# Designing a minibinder against UPF0102 protein E2O90_08410

The surface this binder covers is a stretch of helix, with neighbouring strand and loop residues, on UPF0102 protein E2O90_08410 from Alphaproteobacteria. The binder has 65 residues and faces it with two helices.

Target sequence: MTGRGTHGDRRRQARGRGRRAEALAALFLVCKGYRIVERSFRTRGGEIDIVALRGKTLAMVEVKYRARKADAAWSITPAQRRRIALCARGFIAAHPRFAGHYIRFDAVLMAPWRPPTHLRDAWRC

Starting binder: MSEEEKRRKKRERRRRAIEFARKELAEFNKDLSPEEEEEFKQAMVEVLRAVGIFYEDDEDFFEEQ

Predicted starting complex, target first:
Amino acid sequence: MTGRGTHGDRRRQARGRGRRAEALAALFLVCKGYRIVERSFRTRGGEIDIVALRGKTLAMVEVKYRARKADAAWSITPAQRRRIALCARGFIAAHPRFAGHYIRFDAVLMAPWRPPTHLRDAWRC
Amino acid sequence: MSEEEKRRKKRERRRRAIEFARKELAEFNKDLSPEEEEEFKQAMVEVLRAVGIFYEDDEDFFEEQ
Repeated sequence: MTGRGTHGDRRRQARGRGRRAEALAALFLVCKGYRIVERSFRTRGGEIDIVALRGKTLAMVEVKYRARKADAAWSITPAQRRRIALCARGFIAAHPRFAGHYIRFDAVLMAPWRPPTHLRDAWRC
Repeated sequence: MSEEEKRRKKRERRRRAIEFARKELAEFNKDLSPEEEEEFKQAMVEVLRAVGIFYEDDEDFFEEQ
């Protein structure tokens, strides 16, 4: 029974679910009145899943797909926080029209069979 | 804000959200199997339902000044 469910296939399926989870998180934010400014913004040191705008606030959003309630205690490591913060500075440098906006770091928690949870101001840098 | 303005803003948010959902589905359509497409549509419906059920967006509207 070899070859069934190869590692490459599982990674591709997981990546596809991540892309769809990000789209669902973006939809949820649009429903809450946000405008999606950017998706999957990358620099060499990091990535921001969603940059969303509402009022004078730019939310740098991390999308987390969790399968179980026990994973609800997740946290973003200090190294990841630093990488996201550097990436956010790069975004602002590339888009000077946002220089006067507040930067907020959010998470959107996605799980099957449950509504999304938007954690505003989930960490500080 | 009057109840009429709240209802109009909710309709506008829902319309924008539906248009966003349609655009995302079209973007993914070429990469999804029929089973994946149906699962994705159902997930979108659940997101839209959750927002309509909780009405938290009405309070957020008043805080957007």

Every structure and outcome here is computed, not measured. Each mutant is built on the best design so far and compared with it. Swaps always name binder residues, and the target's residues are marked as such.

## The helical face

Problem: In the first helix, R16 sits near the like-charged target R35, and F20 rests on target A26, L27, V30 and I36. Loop residue F54 has no steady contact. Do R16E, F20H and F54L make this a weaker binder?

Solution: Yes, far weaker in the prediction. H20 keeps only target L27 and V30, and E16 grazes target V30. Smaller, more polar histidine probably covers this greasy patch poorly, though three swaps share the result.

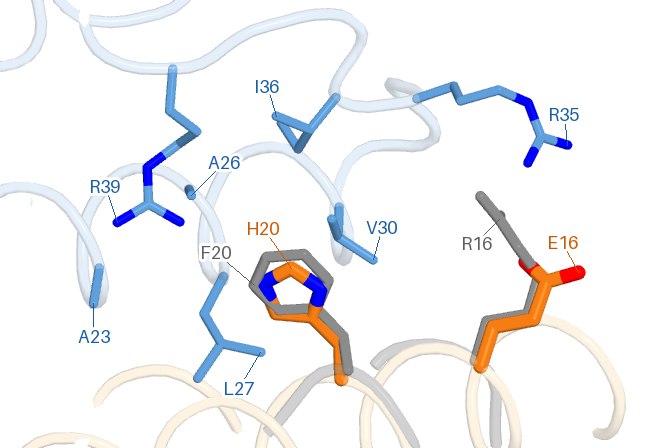
F20H and R16E near target L27, V30 and R35, with old side chains gray, new ones orange and target residues blue. The close-ups each come from a single predicted structure, whose polar contacts are dashed; a bond that most other predictions lack is treated as absent in the text.

Problem: Binder F28, in the first helix, lies against target R19, R20 and A23. V51, in the second, meets target F28 and C31. Could F28L and V51I cost some grip?

Solution: No, the modelled grip stays about the same. L28 gives up target A23 but keeps both arginines, and I51 keeps valine's partners. These conservative swaps seem to preserve what matters.

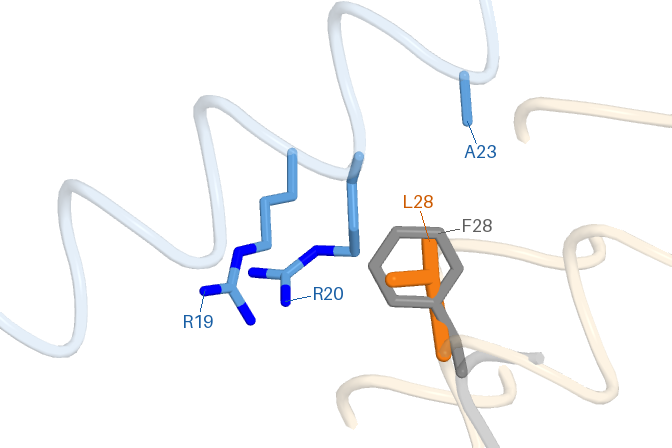
F28L beside target R19, R20 and A23.

Problem: Binder F28 is again on its arginine patch. In the second helix, M44 touches target L24 and L27, while E46 has no steady partner. Following F28D, M44Y and E46I, how does binding compare?

Solution: It is predicted to be far worse, with no reliable placement of the binder. Aspartate may sacrifice nonpolar contact, or tyrosine may crowd the leucines, but the causes cannot be separated.

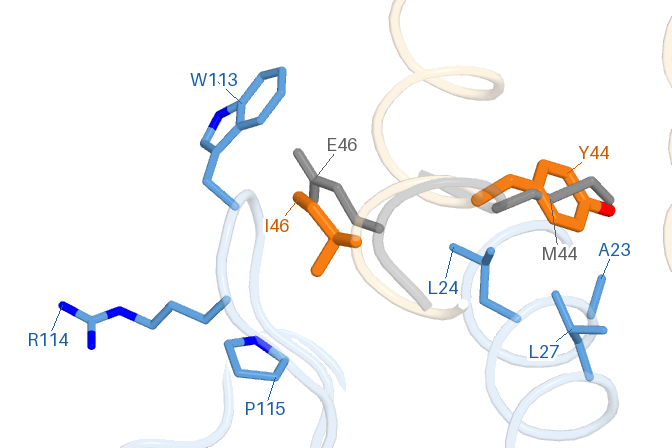
M44Y and E46I with target L24, L27 and W113 to P115.

Problem: Binder F20 covers its hydrophobic patch, and F40, in the second helix, touches target R20, A23 and L24. Is there any benefit from F20Y and F40Q?

Solution: None. The pair is a large predicted liability and leaves the binding arrangement uncertain. Both swaps bring polar groups to largely nonpolar contacts, a plausible cost.

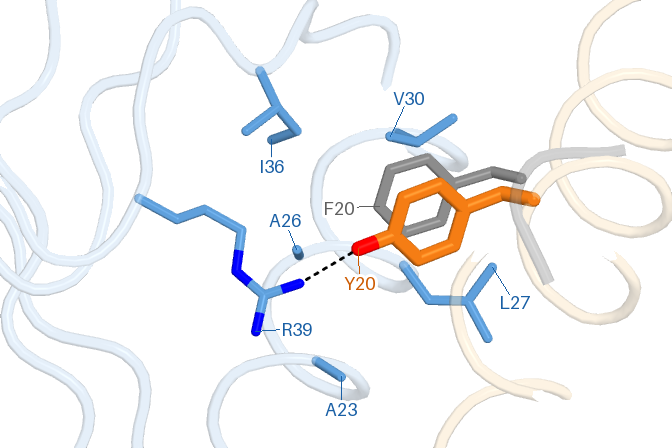
F20Y among target A26, L27, V30, I36 and R39.

## The proline loop and the central contacts

Problem: Binder E46 lacks a steady contact, while its neighbour V47 meets target L24, L27, F28 and P116. Do E46M and V47I weaken binding?

Solution: No, predicted binding is stronger, and both swaps are carried forward. M46 reaches target W113, R114 and P115, and I47 keeps valine's partners, although binder M44 loses target L24. Flexible, nonpolar methionine probably suits the loop's rings better than glutamate, but isoleucine may contribute too.

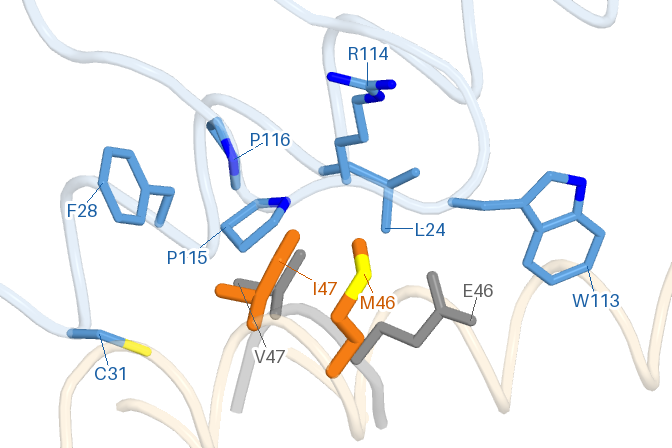
V47I and E46M with target L24, F28 and W113 to P116.

Problem: Besides F20 on its patch, the binder now has second-helix E39 against target W113 and loop residue I53 against target C31. Could F20R, E39Q and I53L loosen the grip?

Solution: Yes, the predicted grip loosens greatly, and no dependable pose emerges. A charge on the hydrophobic patch is the likeliest culprit, though it is not tested alone.

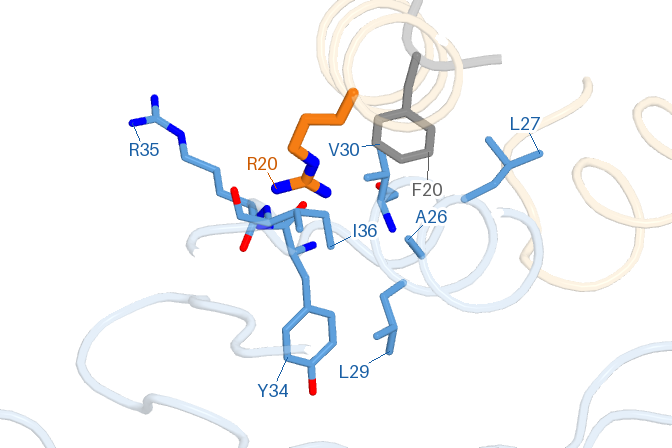
F20R, laid onto the earlier design's pose, near target L27, V30 and I36.

Problem: First-helix E24 touches target A23 and forms a salt bridge with target R39. Binder F40 lies on target R20, A23 and L24. Following E24Y and F40L, how does binding compare?

Solution: It is computed to be far worse. Y24 keeps target A23 but has no salt bridge, L40 keeps only target L24, and binder L32 leaves target R20. Lost charge pairing and thinner packing could both matter.

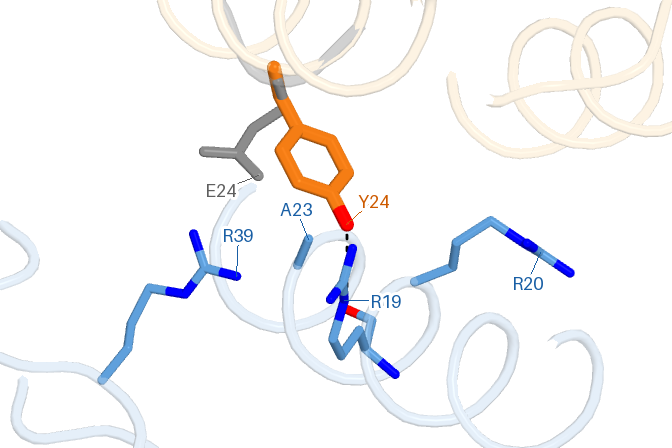
E24Y near target A23 and R39.

Problem: First-helix A17 touches target C31, F20 occupies its patch, and binder F28 meets target R19 and R20. Any benefit from A17G, F20Y and F28L?

Solution: None, and the predicted loss is large. G17 only brushes the target. Y20 keeps phenylalanine's partners and even hydrogen-bonds to target R39, while L28 keeps both arginines. Since F28L was tolerated earlier, suspicion falls on helix-destabilizing glycine or the added hydroxyl. A new hydrogen bond does not guarantee a gain.

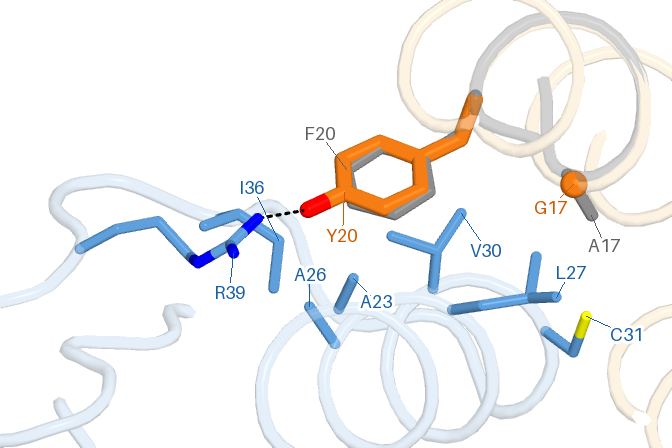
F20Y and A17G with target L27, C31 and R39.

## The edges of the helical face

Problem: First-helix E3 and K10 have no steady contacts, while V51 meets target F28 and C31. Do E3P, K10M and V51T make a weaker binder?

Solution: No, a stronger one by prediction, and all three are carried forward. T51, shaped much like valine, keeps the same partners, and P3 and M10 stay clear of the target. The contacts do not explain this gain.

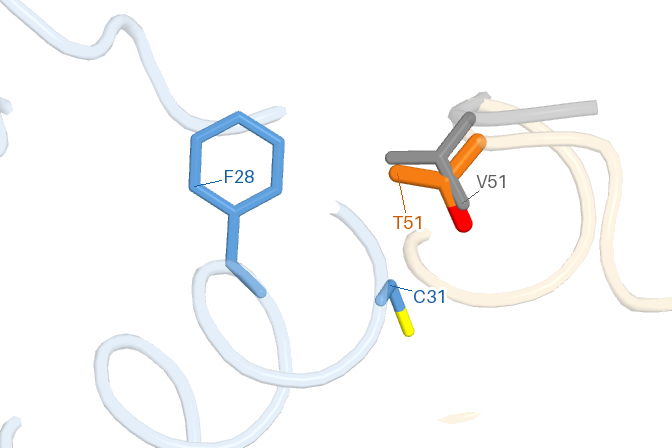
V51T beside target F28 and C31.

Problem: In the first helix, R13 lies along target C31, K32 and G33, E19 has no steady partner, and F28 meets target R19, R20 and A23. Could R13I, E19K and F28L cost some grip?

Solution: No, the computed grip is much as before. I13 drops target K32, L28 drops target A23, and K19 finds no partner. Those lost contacts appear dispensable.

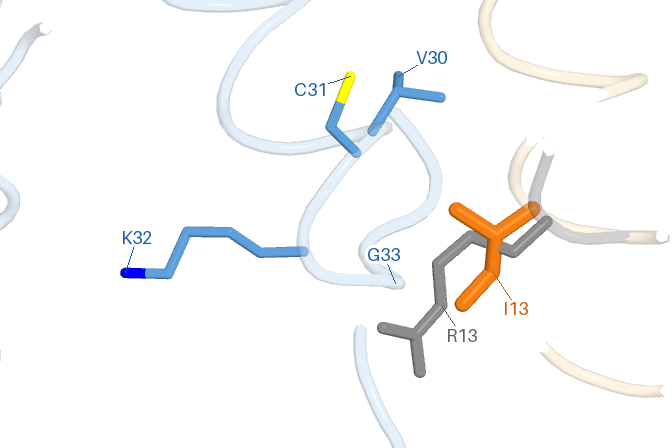
R13I near target C31, K32 and G33.

Problem: Binder F28 has those same three partners, and F54 has none. Following F28L and F54L, how does binding compare?

Solution: The mutant is predicted to bind comparably, although L28 holds only target R20 and L54 makes no steady contact. This suggests that F20H or R16E, rather than F54L, hurt the first mutant.

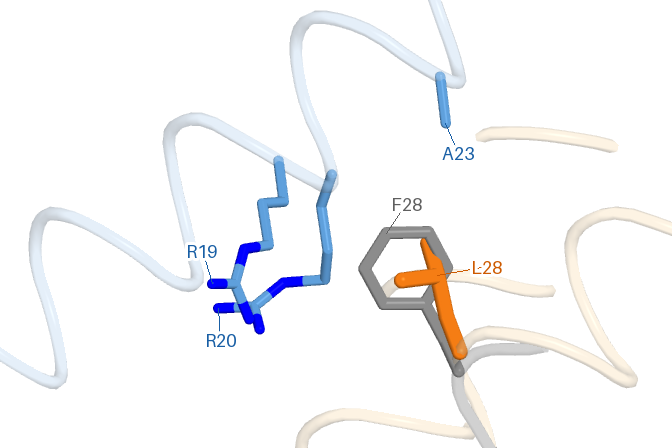
F28L with target R19, R20 and A23.

Problem: Binder R16 now rests against target R35 despite their like charges. E39 grazes target W113, and I53 touches target C31. Any benefit from R16L, E39Y and I53A?

Solution: None, they are a predicted liability. Y39 settles against target W113, but L16 and A53 barely reach target V30 and C31 respectively, and binder A50 loses target P115. Lost packing may outweigh any relief from charge repulsion.

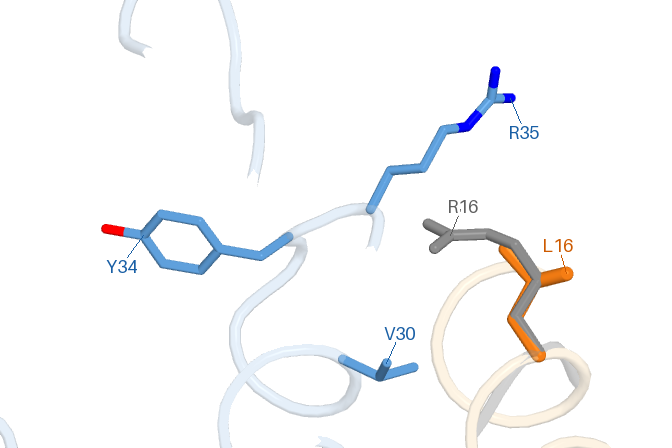
R16L near target V30, Y34 and R35.

Problem: Binder R16 meets target R35, A17 meets target C31, and second-helix L48 skims target L27 and C31. Do R16W, A17L and L48M weaken binding?

Solution: Yes, modelled binding is weaker. W16 reaches target V30, L17 meets target V30 and C31, and M48 meets target L27. Yet binder R13 loses all three partners, so the added bulk may push this end of the helix away.

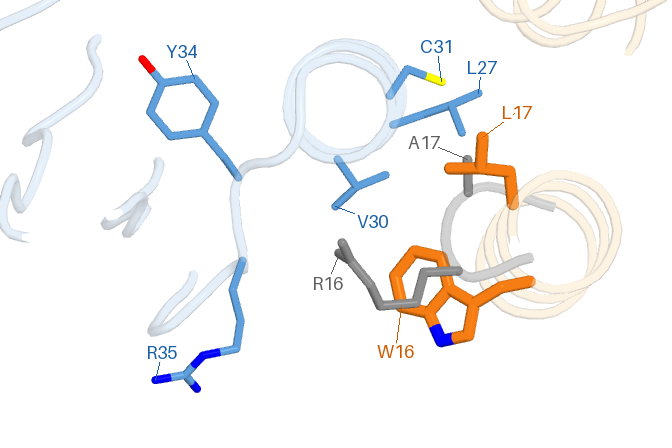
A17L and R16W with target V30, C31 and R35.

Problem: Binder A17 touches target C31, F20 covers its four partners, and E39 grazes target W113. Could A17I, F20L and E39R cost some grip?

Solution: Yes, a great deal in the prediction. I17 adds target V30 and R39 of the binder lies on target W113, but L20 loses target A26 and I36. Binder R13 again comes away. Position 17 seems short of room, and leucine seems too small for position 20.

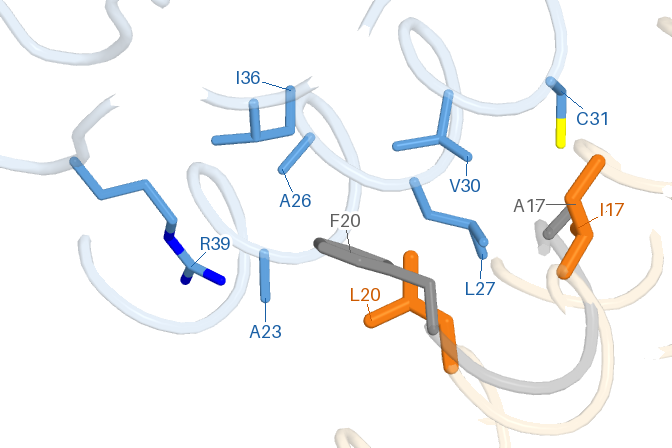
F20L and A17I among target A26, V30, C31 and I36.

Problem: Binder R13 touches target C31 to G33, first-helix A21 touches target L27, and binder F28 meets target R19, R20 and A23. Following R13I, A21G and F28I, how does binding compare?

Solution: Predicted binding is comparable. I13 loses target K32, G21 barely reaches target L27, and I28 keeps only target R20. Binder R16 gains a hydrogen bond to the backbone of target Y34, which might offset small losses.

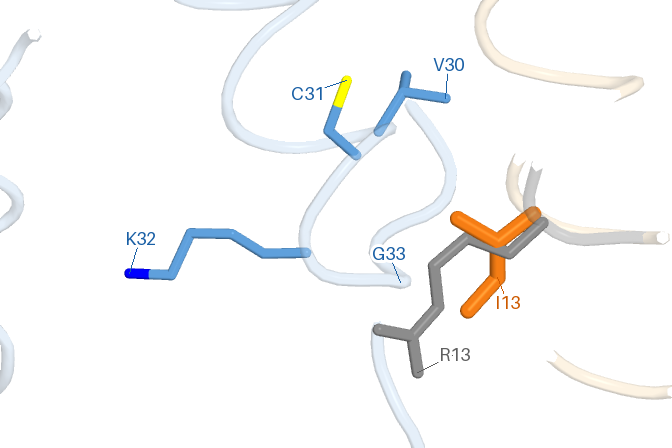
R13I beside target V30 to G33.

## Around the target's R20

Problem: L32, in the loop between the binder's helices, touches target R20. Second-helix R49 has no steady contact. Any benefit from L32M and R49K?

Solution: No predicted benefit, and no harm. M32 keeps the contact and K49 makes none, as seems reasonable for swaps that preserve each side chain's character.

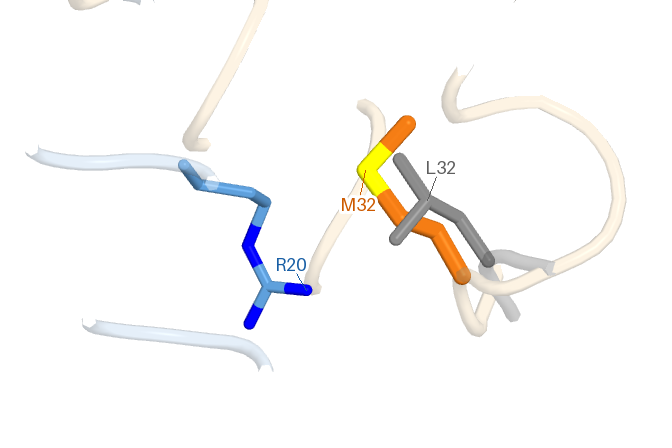
L32M beside target R20.

Problem: Binder E24 touches target A23 and pairs with target R39, F40 covers target R20, A23 and L24, and L48 skims target L27 and C31. Do E24T, F40W and L48I make a weaker binder?

Solution: Yes, weaker as modelled. T24 loses the salt bridge, W40 loses target A23, binder R13 loses target C31, and I48 still only skims the surface. Binder E64 gains salt bridges to target R54 and R120, apparently too little to compensate.

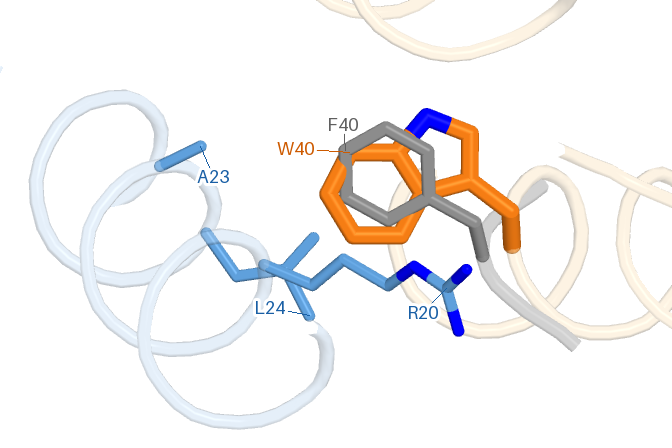
F40W with target R20, A23 and L24.

## What this target wants

The best design overall carries E3P, K10M, E46M, V47I and V51T. It is predicted to bind better than the start, with a confidently modelled interface.

Final binder: MSPEEKRRKMRERRRRAIEFARKELAEFNKDLSPEEEEEFKQAMVMILRATGIFYEDDEDFFEEQ

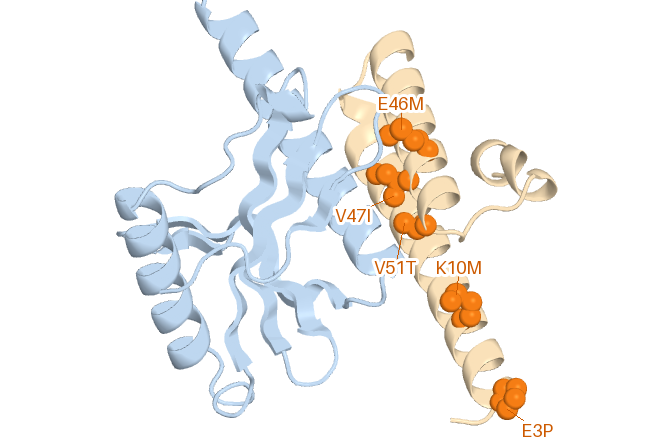
The whole final complex, with the target pale blue, the binder pale orange and side chains that differ from the start as orange spheres.

The predictions favor nonpolar cover for the target's helix: phenylalanine at binder position 20 over target A26, L27, V30 and I36, and at position 40 over target R20, A23 and L24. They also favor a small alanine at 17 and a glutamate at 24 to pair with target R39. Every mutant that changes one of these four fares worse, though always with other swaps present.

In the second helix, the predictions favor M46 on the target's W113 to P115 loop, together with I47 against target L24, L27, F28 and P116. Position 51 accepts a compact, branched side chain. There is also latitude for isoleucine at 13, leucine or isoleucine at 28, and methionine at 32.

The changes to avoid appear to be polar or smaller residues at 20 and 40, bulk at 17, and loss of the charge at 24. Even R16, beside a like charge, seems worth keeping, since no mutant that replaces it is predicted to bind as well.